Nanobody variants against a DUF2267 domain-containing protein

Target, a DUF2267 domain-containing protein: MQDELTAAIAEDLGINGLPPKEQQELITQFGEVALKAATLAVFEKLVPEKRDEFAKLAGAGDANALKVFLDHEVPAHETVVKAAVADEIKRFKDFQSRDAV

Starting nanobody binder, numbered sequentially along its chain: EVQLVESGGGLVKPGGSLRLSCAASGFTLSSYKMAWFRQAPGKEREFVSAILVLGNTHYADSVKGRFTISRDNAKNSLYLQMNSLRAEDTAVYYCAAVRPFGSSRFRPENFSYWGQGTLVTVSS

Here is the predicted structure of the unmutated complex.
Amino acid sequence: MQDELTAAIAEDLGINGLPPKEQQELITQFGEVALKAATLAVFEKLVPEKRDEFAKLAGAGDANALKVFLDHEVPAHETVVKAAVADEIKRFKDFQSRDAV
Amino acid sequence: EVQLVESGGGLVKPGGSLRLSCAASGFTLSSYKMAWFRQAPGKEREFVSAILVLGNTHYADSVKGRFTISRDNAKNSLYLQMNSLRAEDTAVYYCAAVRPFGSSRFRPENFSYWGQGTLVTVSS
């Protein structure tokens, strides 16, 4: 299951032709960048007064409470996260595949 | 600890050649965006060349056709072959690295790790 997600990410990034160790390193780096991008995208949708509560819930690790909070405060949060992750993949692929610039 | 160490600089006559090396430690070089920059006296640091994770290469217009960037994954090293050198190529050359995600620009502020530089002097 985790291997299937890793393989899907490697395919999406266009890196599955690289040696396994380098794929793993890139996926780890991507995960860090993608998590930050997704968190910022959700954070930007929150009204300023709710941002401290978001940080508390994220820090507590209660995924259910965080989902309930975001369902109310950012109804499209799952879409926002997916778009942010897709944008990071697109930025990587667009830059890596350009030949003339 | 991430470390980049340049070598191979020196004095060369116009039309000559030099090969610069950059040895990386503390990270796998082939999983980073790698670049060469240079800085001539009194000028801003400028982009020379880059090699991306998937192997695509980029060059400043002023060096296209004369310089070749490459890497050797087994030695964890980056190279710059400089041919047909000119007086205006005189500069301190820097090796730089950054994670491949995020900015697609080749500006100095977009790179996280830098070597100490190696001096290339092209003079008669």

Every structure and ranking here comes from a computer prediction of the complex, and none has been measured in the laboratory.

1. What does Arg99→Phe, in the binder's CDR3, do to the starting design? Result: The variant ranks lower, so the start remains the current lead. An aromatic ring replaces a long, positively charged side chain, but neither design is placed reliably on the target, so contacts cannot explain the drop.

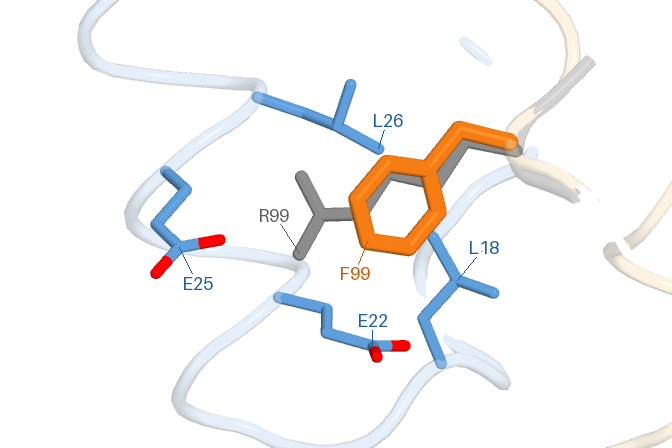
Arg99→Phe with target Leu18, Glu22, Glu25 and Leu26, the earlier binder overlaid on the new pose (old side chain gray, new one orange, target residues blue). Only one of the repeated predictions is pictured each time, with dashes for its possible hydrogen bonds; only those that persist from model to model count as bonds in the text.

2. Does it matter if Glu109→Asp shortens an acidic side chain in CDR3? Result: The ranking is about level, and the current lead stays. The edit keeps the charge and removes one methylene group, and the binder's position remains uncertain.

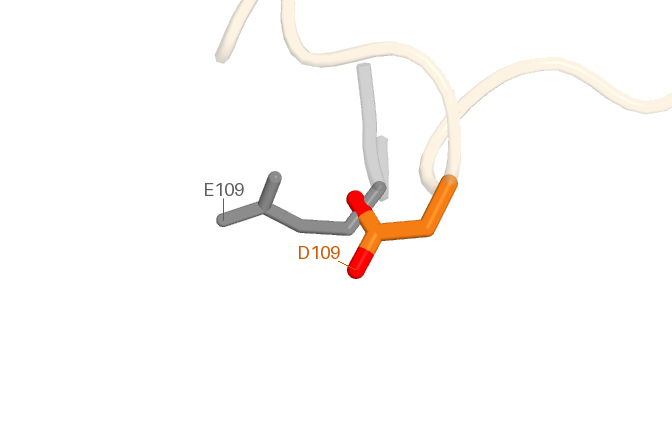
Glu109→Asp, with no target residue near enough to be drawn.

3. How does Ser30→Gly in CDR1 fare together with Phe101→Leu in CDR3? Result: The pair ranks lower and is dropped. One edit loosens the backbone and the other removes an aromatic ring. Without a dependable model of either complex, the loss cannot be traced to a contact.

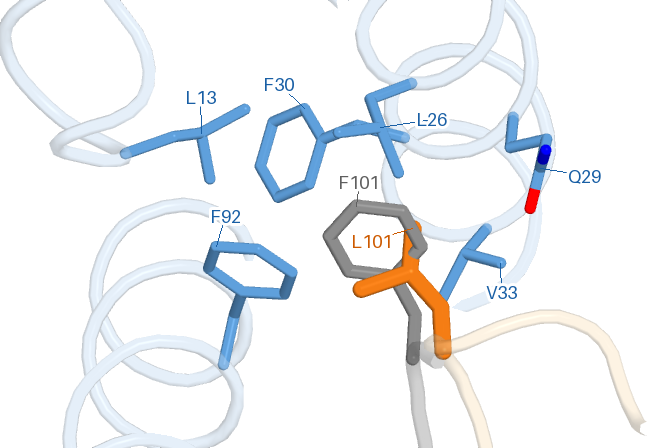
Phe101→Leu with target Leu13, Leu26, Gln29, Phe30, Val33 and Phe92.

4. What if CDR2 takes both Val53→Ala and His58→Trp? Result: This variant ranks lower than the current lead. It trims one hydrophobic side chain and introduces a much larger one nearby, but where the binder sits is still unresolved.

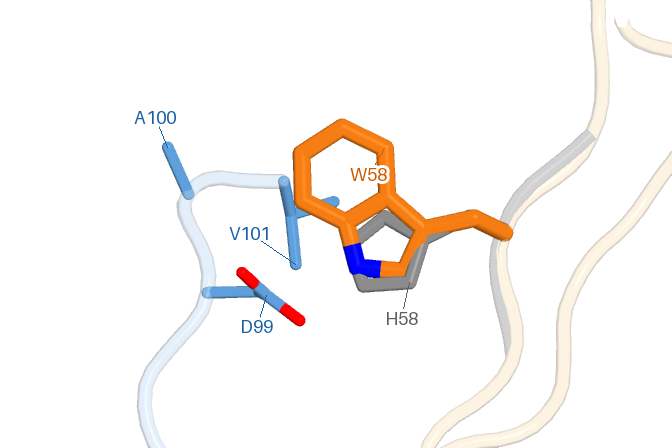
His58→Trp with target Asp99, Ala100 and Val101, the earlier binder overlaid on the new pose.

5. What comes of Phe101→Val alone in CDR3? Result: The ranking is lower. Valine is hydrophobic too, but small and branched. There are no trustworthy contacts to compare, though the drop suggests that hydrophobicity alone is not enough at this position.

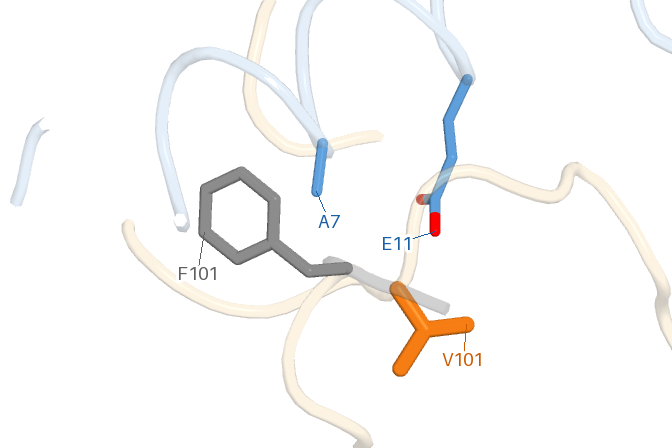
Phe101→Val with target Ala7 and Glu11, the earlier binder overlaid on the new pose.

6. One residue further along CDR3, what is the effect of Gly102→Trp? Result: The design ranks lower. The smallest residue becomes the largest, and the prediction still settles on no clear arrangement that could show why this hurts.

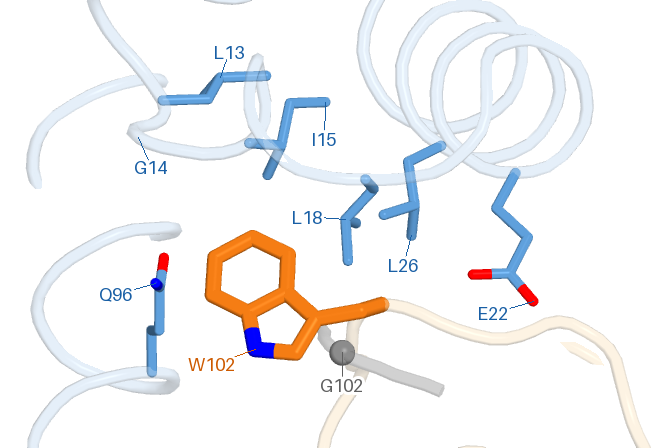
Gly102→Trp with target residues including Leu13, Ile15, Leu18, Leu26 and Gln96, the earlier binder overlaid on the new pose.

7. And a charged side chain at the same place, Gly102→Lys? Result: It also ranks lower, leaving the start as the current lead. The docking remains uncertain. Since two very different side chains both lose, the loop may need glycine's small size or backbone freedom.

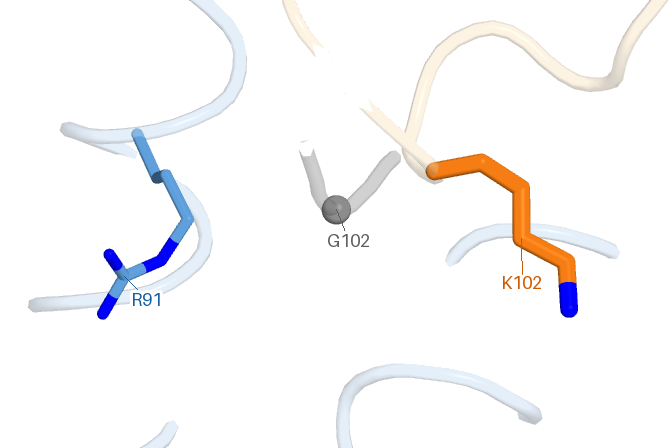
Gly102→Lys with target Arg91.

8. How does CDR3 respond to Arg99→Ser? Result: The variant ranks higher and becomes the current lead. The binder now takes a credible position, with its Ser99 just grazing target Gln29. So light a contact hardly explains the gain. Because arginine and phenylalanine both do worse here, a likelier reason is that removing bulk lets the loop settle against the target.

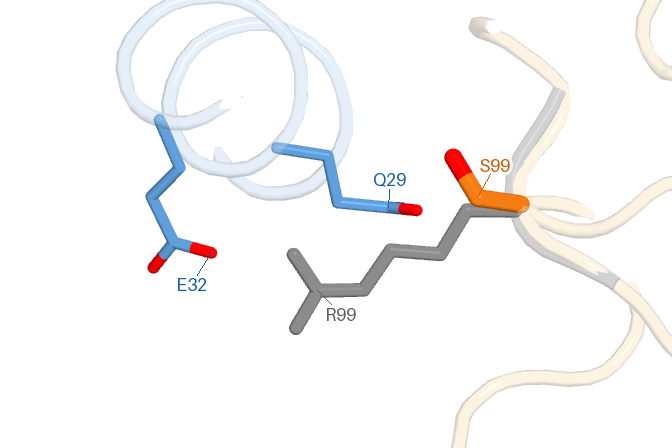
Arg99→Ser with target Gln29 and Glu32.

9. With Ser99 in the binder, what does Phe101→Leu do on its own? Result: It ranks far lower, so phenylalanine stays. In the current lead, this CDR3 ring nestles among target Leu13, Leu26, Gln29, Phe30, Val33 and Phe92, a mostly hydrophobic cluster of helix residues. With leucine, the binder loses its defined position. Given that valine also ranked lower, the site probably needs the broad surface of an aromatic ring.

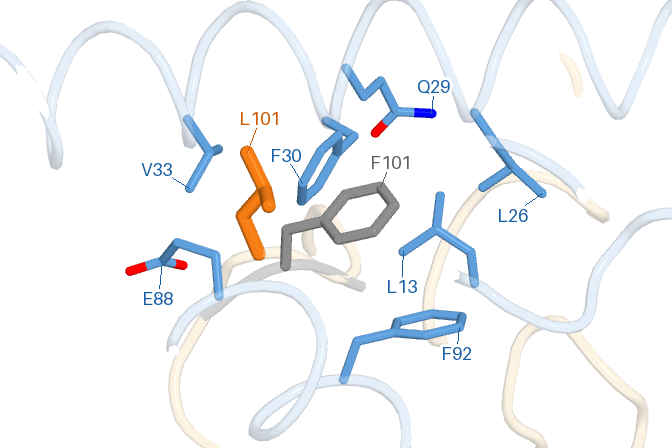
Phe101→Leu overlaid on the earlier design's pose, with target residues including Leu13, Leu26, Phe30, Val33 and Phe92.

10. What happens when Ser31→Phe in CDR1 accompanies Pro100→Gln in CDR3? Result: The ranking falls far lower, and neither edit is kept. In the current lead, binder Ser31 hydrogen-bonds to target Glu25, rests against Leu26 and makes a backbone hydrogen bond with Gln29. Binder Pro100 lies against target Phe92. The variant cannot be placed with confidence. Phenylalanine may crowd the target helix, or glutamine may sacrifice proline's rigidity and nonpolar contact, but the pair does not separate these possibilities.

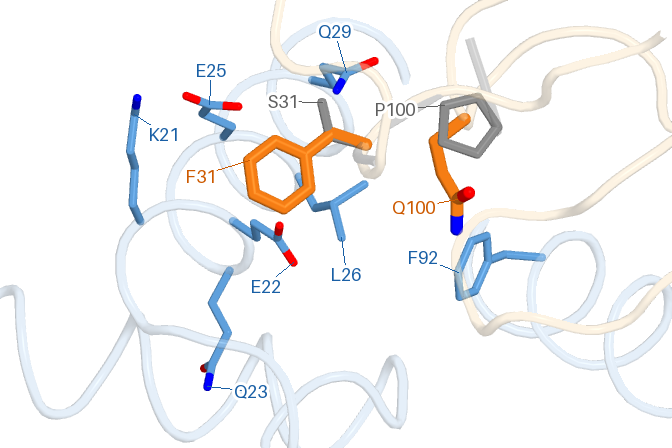
Ser31→Phe and Pro100→Gln overlaid on the earlier design's pose, with target residues including Glu22, Glu25, Leu26, Gln29 and Phe92.

11. Where does Leu54→Gln in CDR2, combined with Pro100→Trp in CDR3, leave the design? Result: It ranks far lower than the current lead, which stands. Before the edits, binder Leu54 contacts target Leu18 and Gln96, and binder Pro100 meets target Phe92. Afterwards no reliable complex emerges. Polar glutamine may be a poor partner for the target's leucine, and tryptophan may not fit in proline's space. Either or both could be responsible.

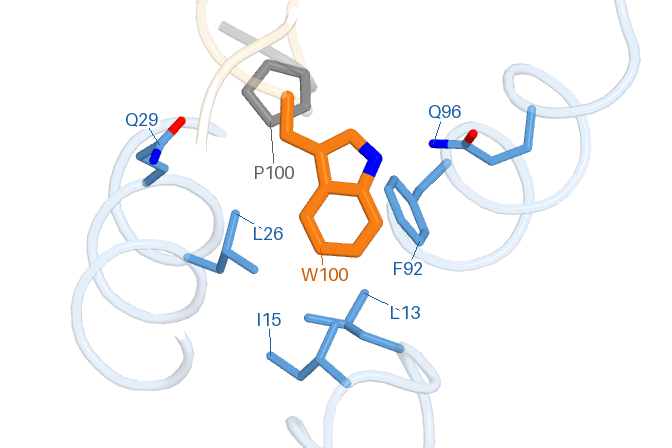
Pro100→Trp with target Leu13, Ile15, Leu26, Gln29, Phe92 and Gln96.

12. What about two CDR1 edits, Ser31→Ala and Lys33→Val? Result: Ranking far higher, this variant takes over as the current lead. Binder Ala31 gives up serine's hydrogen bond to target Glu25 but lies against both Glu25 and Leu26, and the backbone hydrogen bond with Gln29 survives. Binder Val33 contacts target Phe95, as lysine did. Elsewhere, binder His58 shifts from target Asp99 to Arg98, and binder Ser104 gains a backbone hydrogen bond with that arginine. A compact, uncharged valine plausibly suits the aromatic ring better than lysine, but neither edit can be credited alone.

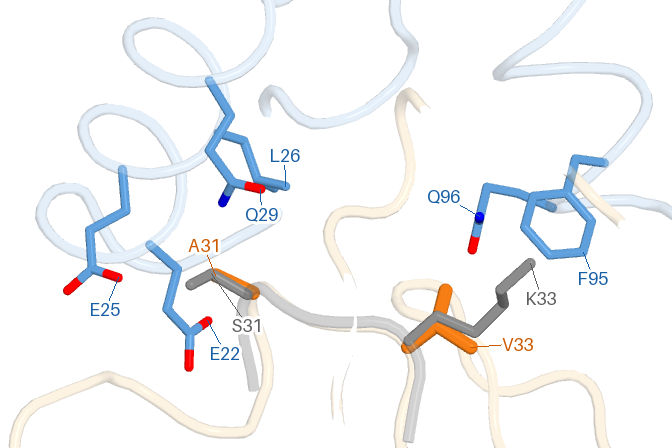
Ser31→Ala and Lys33→Val with target Glu22, Glu25, Leu26, Gln29, Phe95 and Gln96.

13. How do adjacent glycines in CDR1, from Ser30→Gly and Ala31→Gly, affect the design? Result: It ranks higher, and both edits pass into the current lead. Binder Ser30 had pressed against target Glu22 and hydrogen-bonded to it, whereas glycine only brushes it. Binder Gly31 loses alanine's contacts with target Glu25 and Leu26 but keeps the backbone hydrogen bond with Gln29. Meanwhile, binder Thr28 and Tyr32 gain contacts with target Lys21 and Glu25, respectively. Binder His58 adds a hydrogen bond to the backbone of target Arg98, while binder Leu54 loses its backbone hydrogen bond with target Gln96. Perhaps a slimmer, more flexible loop lets its neighbors fit better. Ser30→Gly was also in variant 3, whose drop may therefore reflect Phe101→Leu.

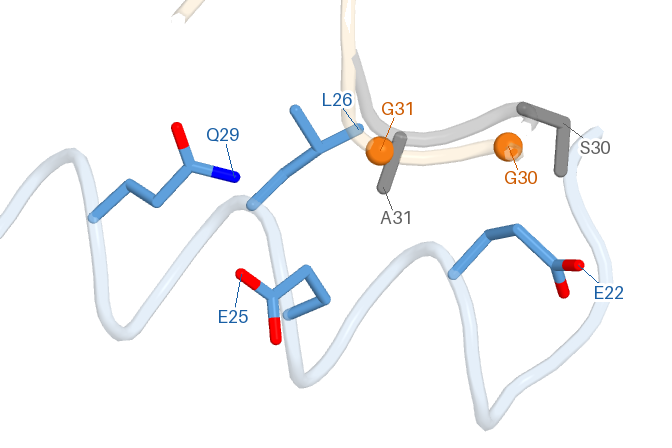
Ser30→Gly and Ala31→Gly with target Glu22, Glu25, Leu26 and Gln29.

14. What follows from Thr57→Ile in CDR2 plus Ser103→Lys in CDR3? Result: The combination ranks lower and is set aside. Binder Thr57 lightly touches target Ala100, while isoleucine finds no lasting contact. At binder position 103, serine and lysine both merely skim target Phe95. These marginal contacts do not explain the drop.

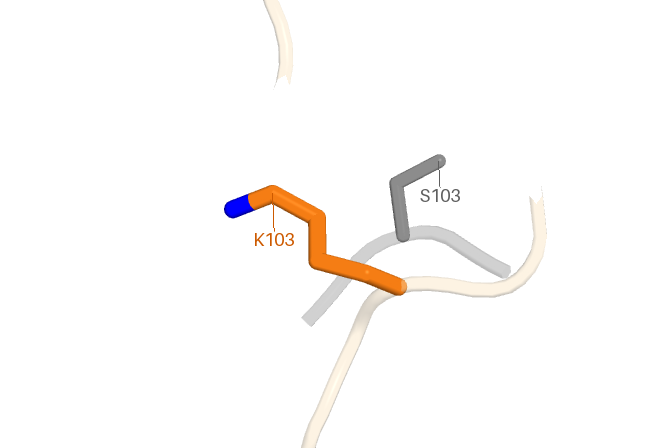
Ser103→Lys, with no target residue near enough to be drawn.

15. How does CDR2 fare with Leu52→Val and Thr57→Val? Result: The variant ranks lower, so the current lead is unchanged. Binder Leu52 spans target Phe95 and Gln96, but the shorter valine reaches only Gln96. Binder Val57 loses threonine's faint contact with target Ala100. The backbone hydrogen bond between binder Leu54 and target Gln96 returns, while binder His58 loses its bond to the backbone of target Arg98. Reduced coverage of target Phe95 is a plausible cause, although both variants that replace binder Thr57 rank lower, so that edit may matter too.

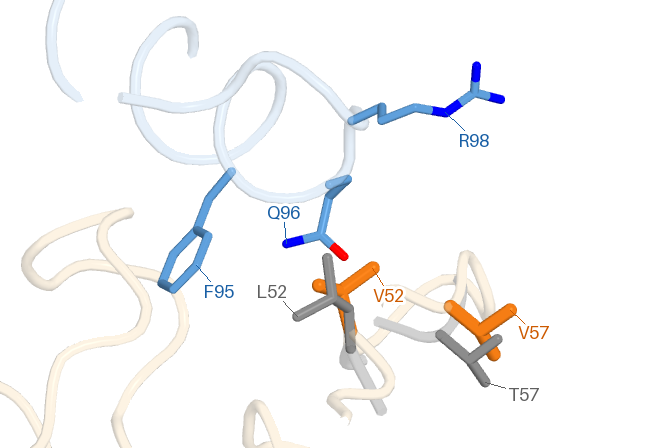
Leu52→Val and Thr57→Val with target Phe95, Gln96 and Arg98.

16. What do Gly30→Ala in CDR1 and Pro100→Ser in CDR3 do together? Result: They rank far lower and are not carried forward. In the current lead, binder Gly30 scarcely reaches target Glu22, while binder Pro100 sits against target Leu26 and Phe92. The variant has no dependable placement. Every variant replacing this proline falls sharply, which suggests that its rigid, nonpolar ring matters, but each also carries a second edit.

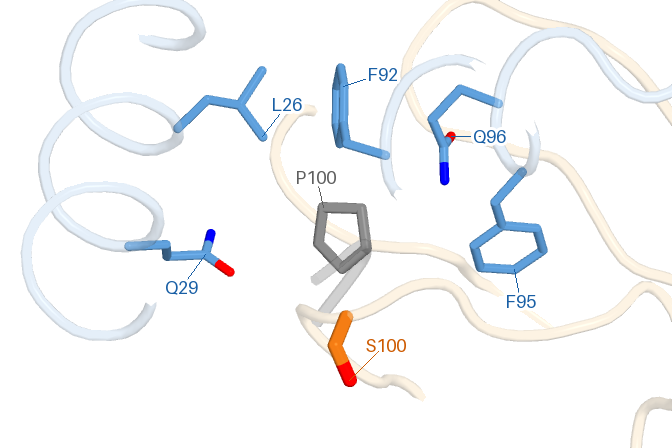
Pro100→Ser overlaid on the earlier design's pose, with target Leu26, Gln29, Phe92, Phe95 and Gln96.

The best design overall is variant 13, which differs from the start by Ser30→Gly, Ser31→Gly, Lys33→Val and Arg99→Ser. It ranks far higher than the start, and its interface is predicted with moderate confidence.

Its sequence: EVQLVESGGGLVKPGGSLRLSCAASGFTLGGYVMAWFRQAPGKEREFVSAILVLGNTHYADSVKGRFTISRDNAKNSLYLQMNSLRAEDTAVYYCAAVSPFGSSRFRPENFSYWGQGTLVTVSS

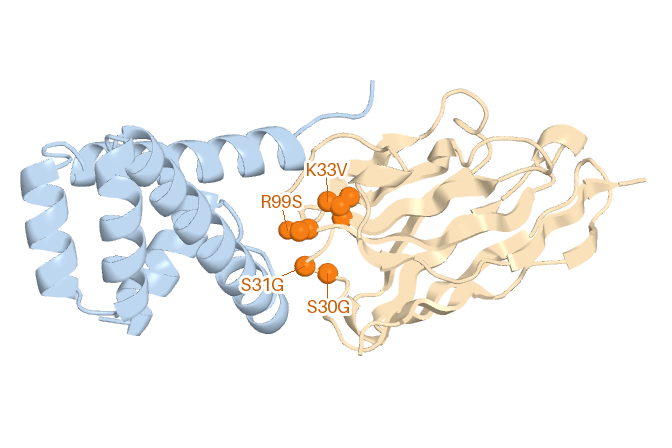
The whole final complex, with the target pale blue, the binder pale orange and the side chains that differ from the start as orange spheres.

What, then, does this target want from a binder? The predictions favor an aromatic ring at binder position 101, set among target Leu13, Leu26, Phe30, Val33 and Phe92. Around it in CDR3, they favor glycine at 102, probably proline at 100, and a small residue at 99, where serine hydrogen-bonds to target Gln29 in the final model.

Target Phe95 is a second hydrophobic focus, met by binder Val33, Leu52, Ser104 and Phe106. The predictions appear to prefer an uncharged side chain at binder position 33 and leucine's reach at 52. Binder Val53 and Leu54 add nonpolar contacts with target Leu26 and Leu18, respectively. Polar binder residues Asn56 and His58 supply hydrogen bonds to the target backbone between Gln96 and Arg98, though Asn56 was never varied.

Along the target helix from Lys21 to Gln29, the predictions favor glycines at binder positions 30 and 31, with binder Thr28 and Tyr32 providing the side-chain contacts.

They disfavor bulk at binder positions 99 and 102 and smaller aliphatic side chains at 101. On the weaker evidence of paired edits, they also disfavor a large residue at 31, shorter or more polar residues in place of the hydrophobic run at 52 to 54, and replacing binder Thr57, His58 or Pro100.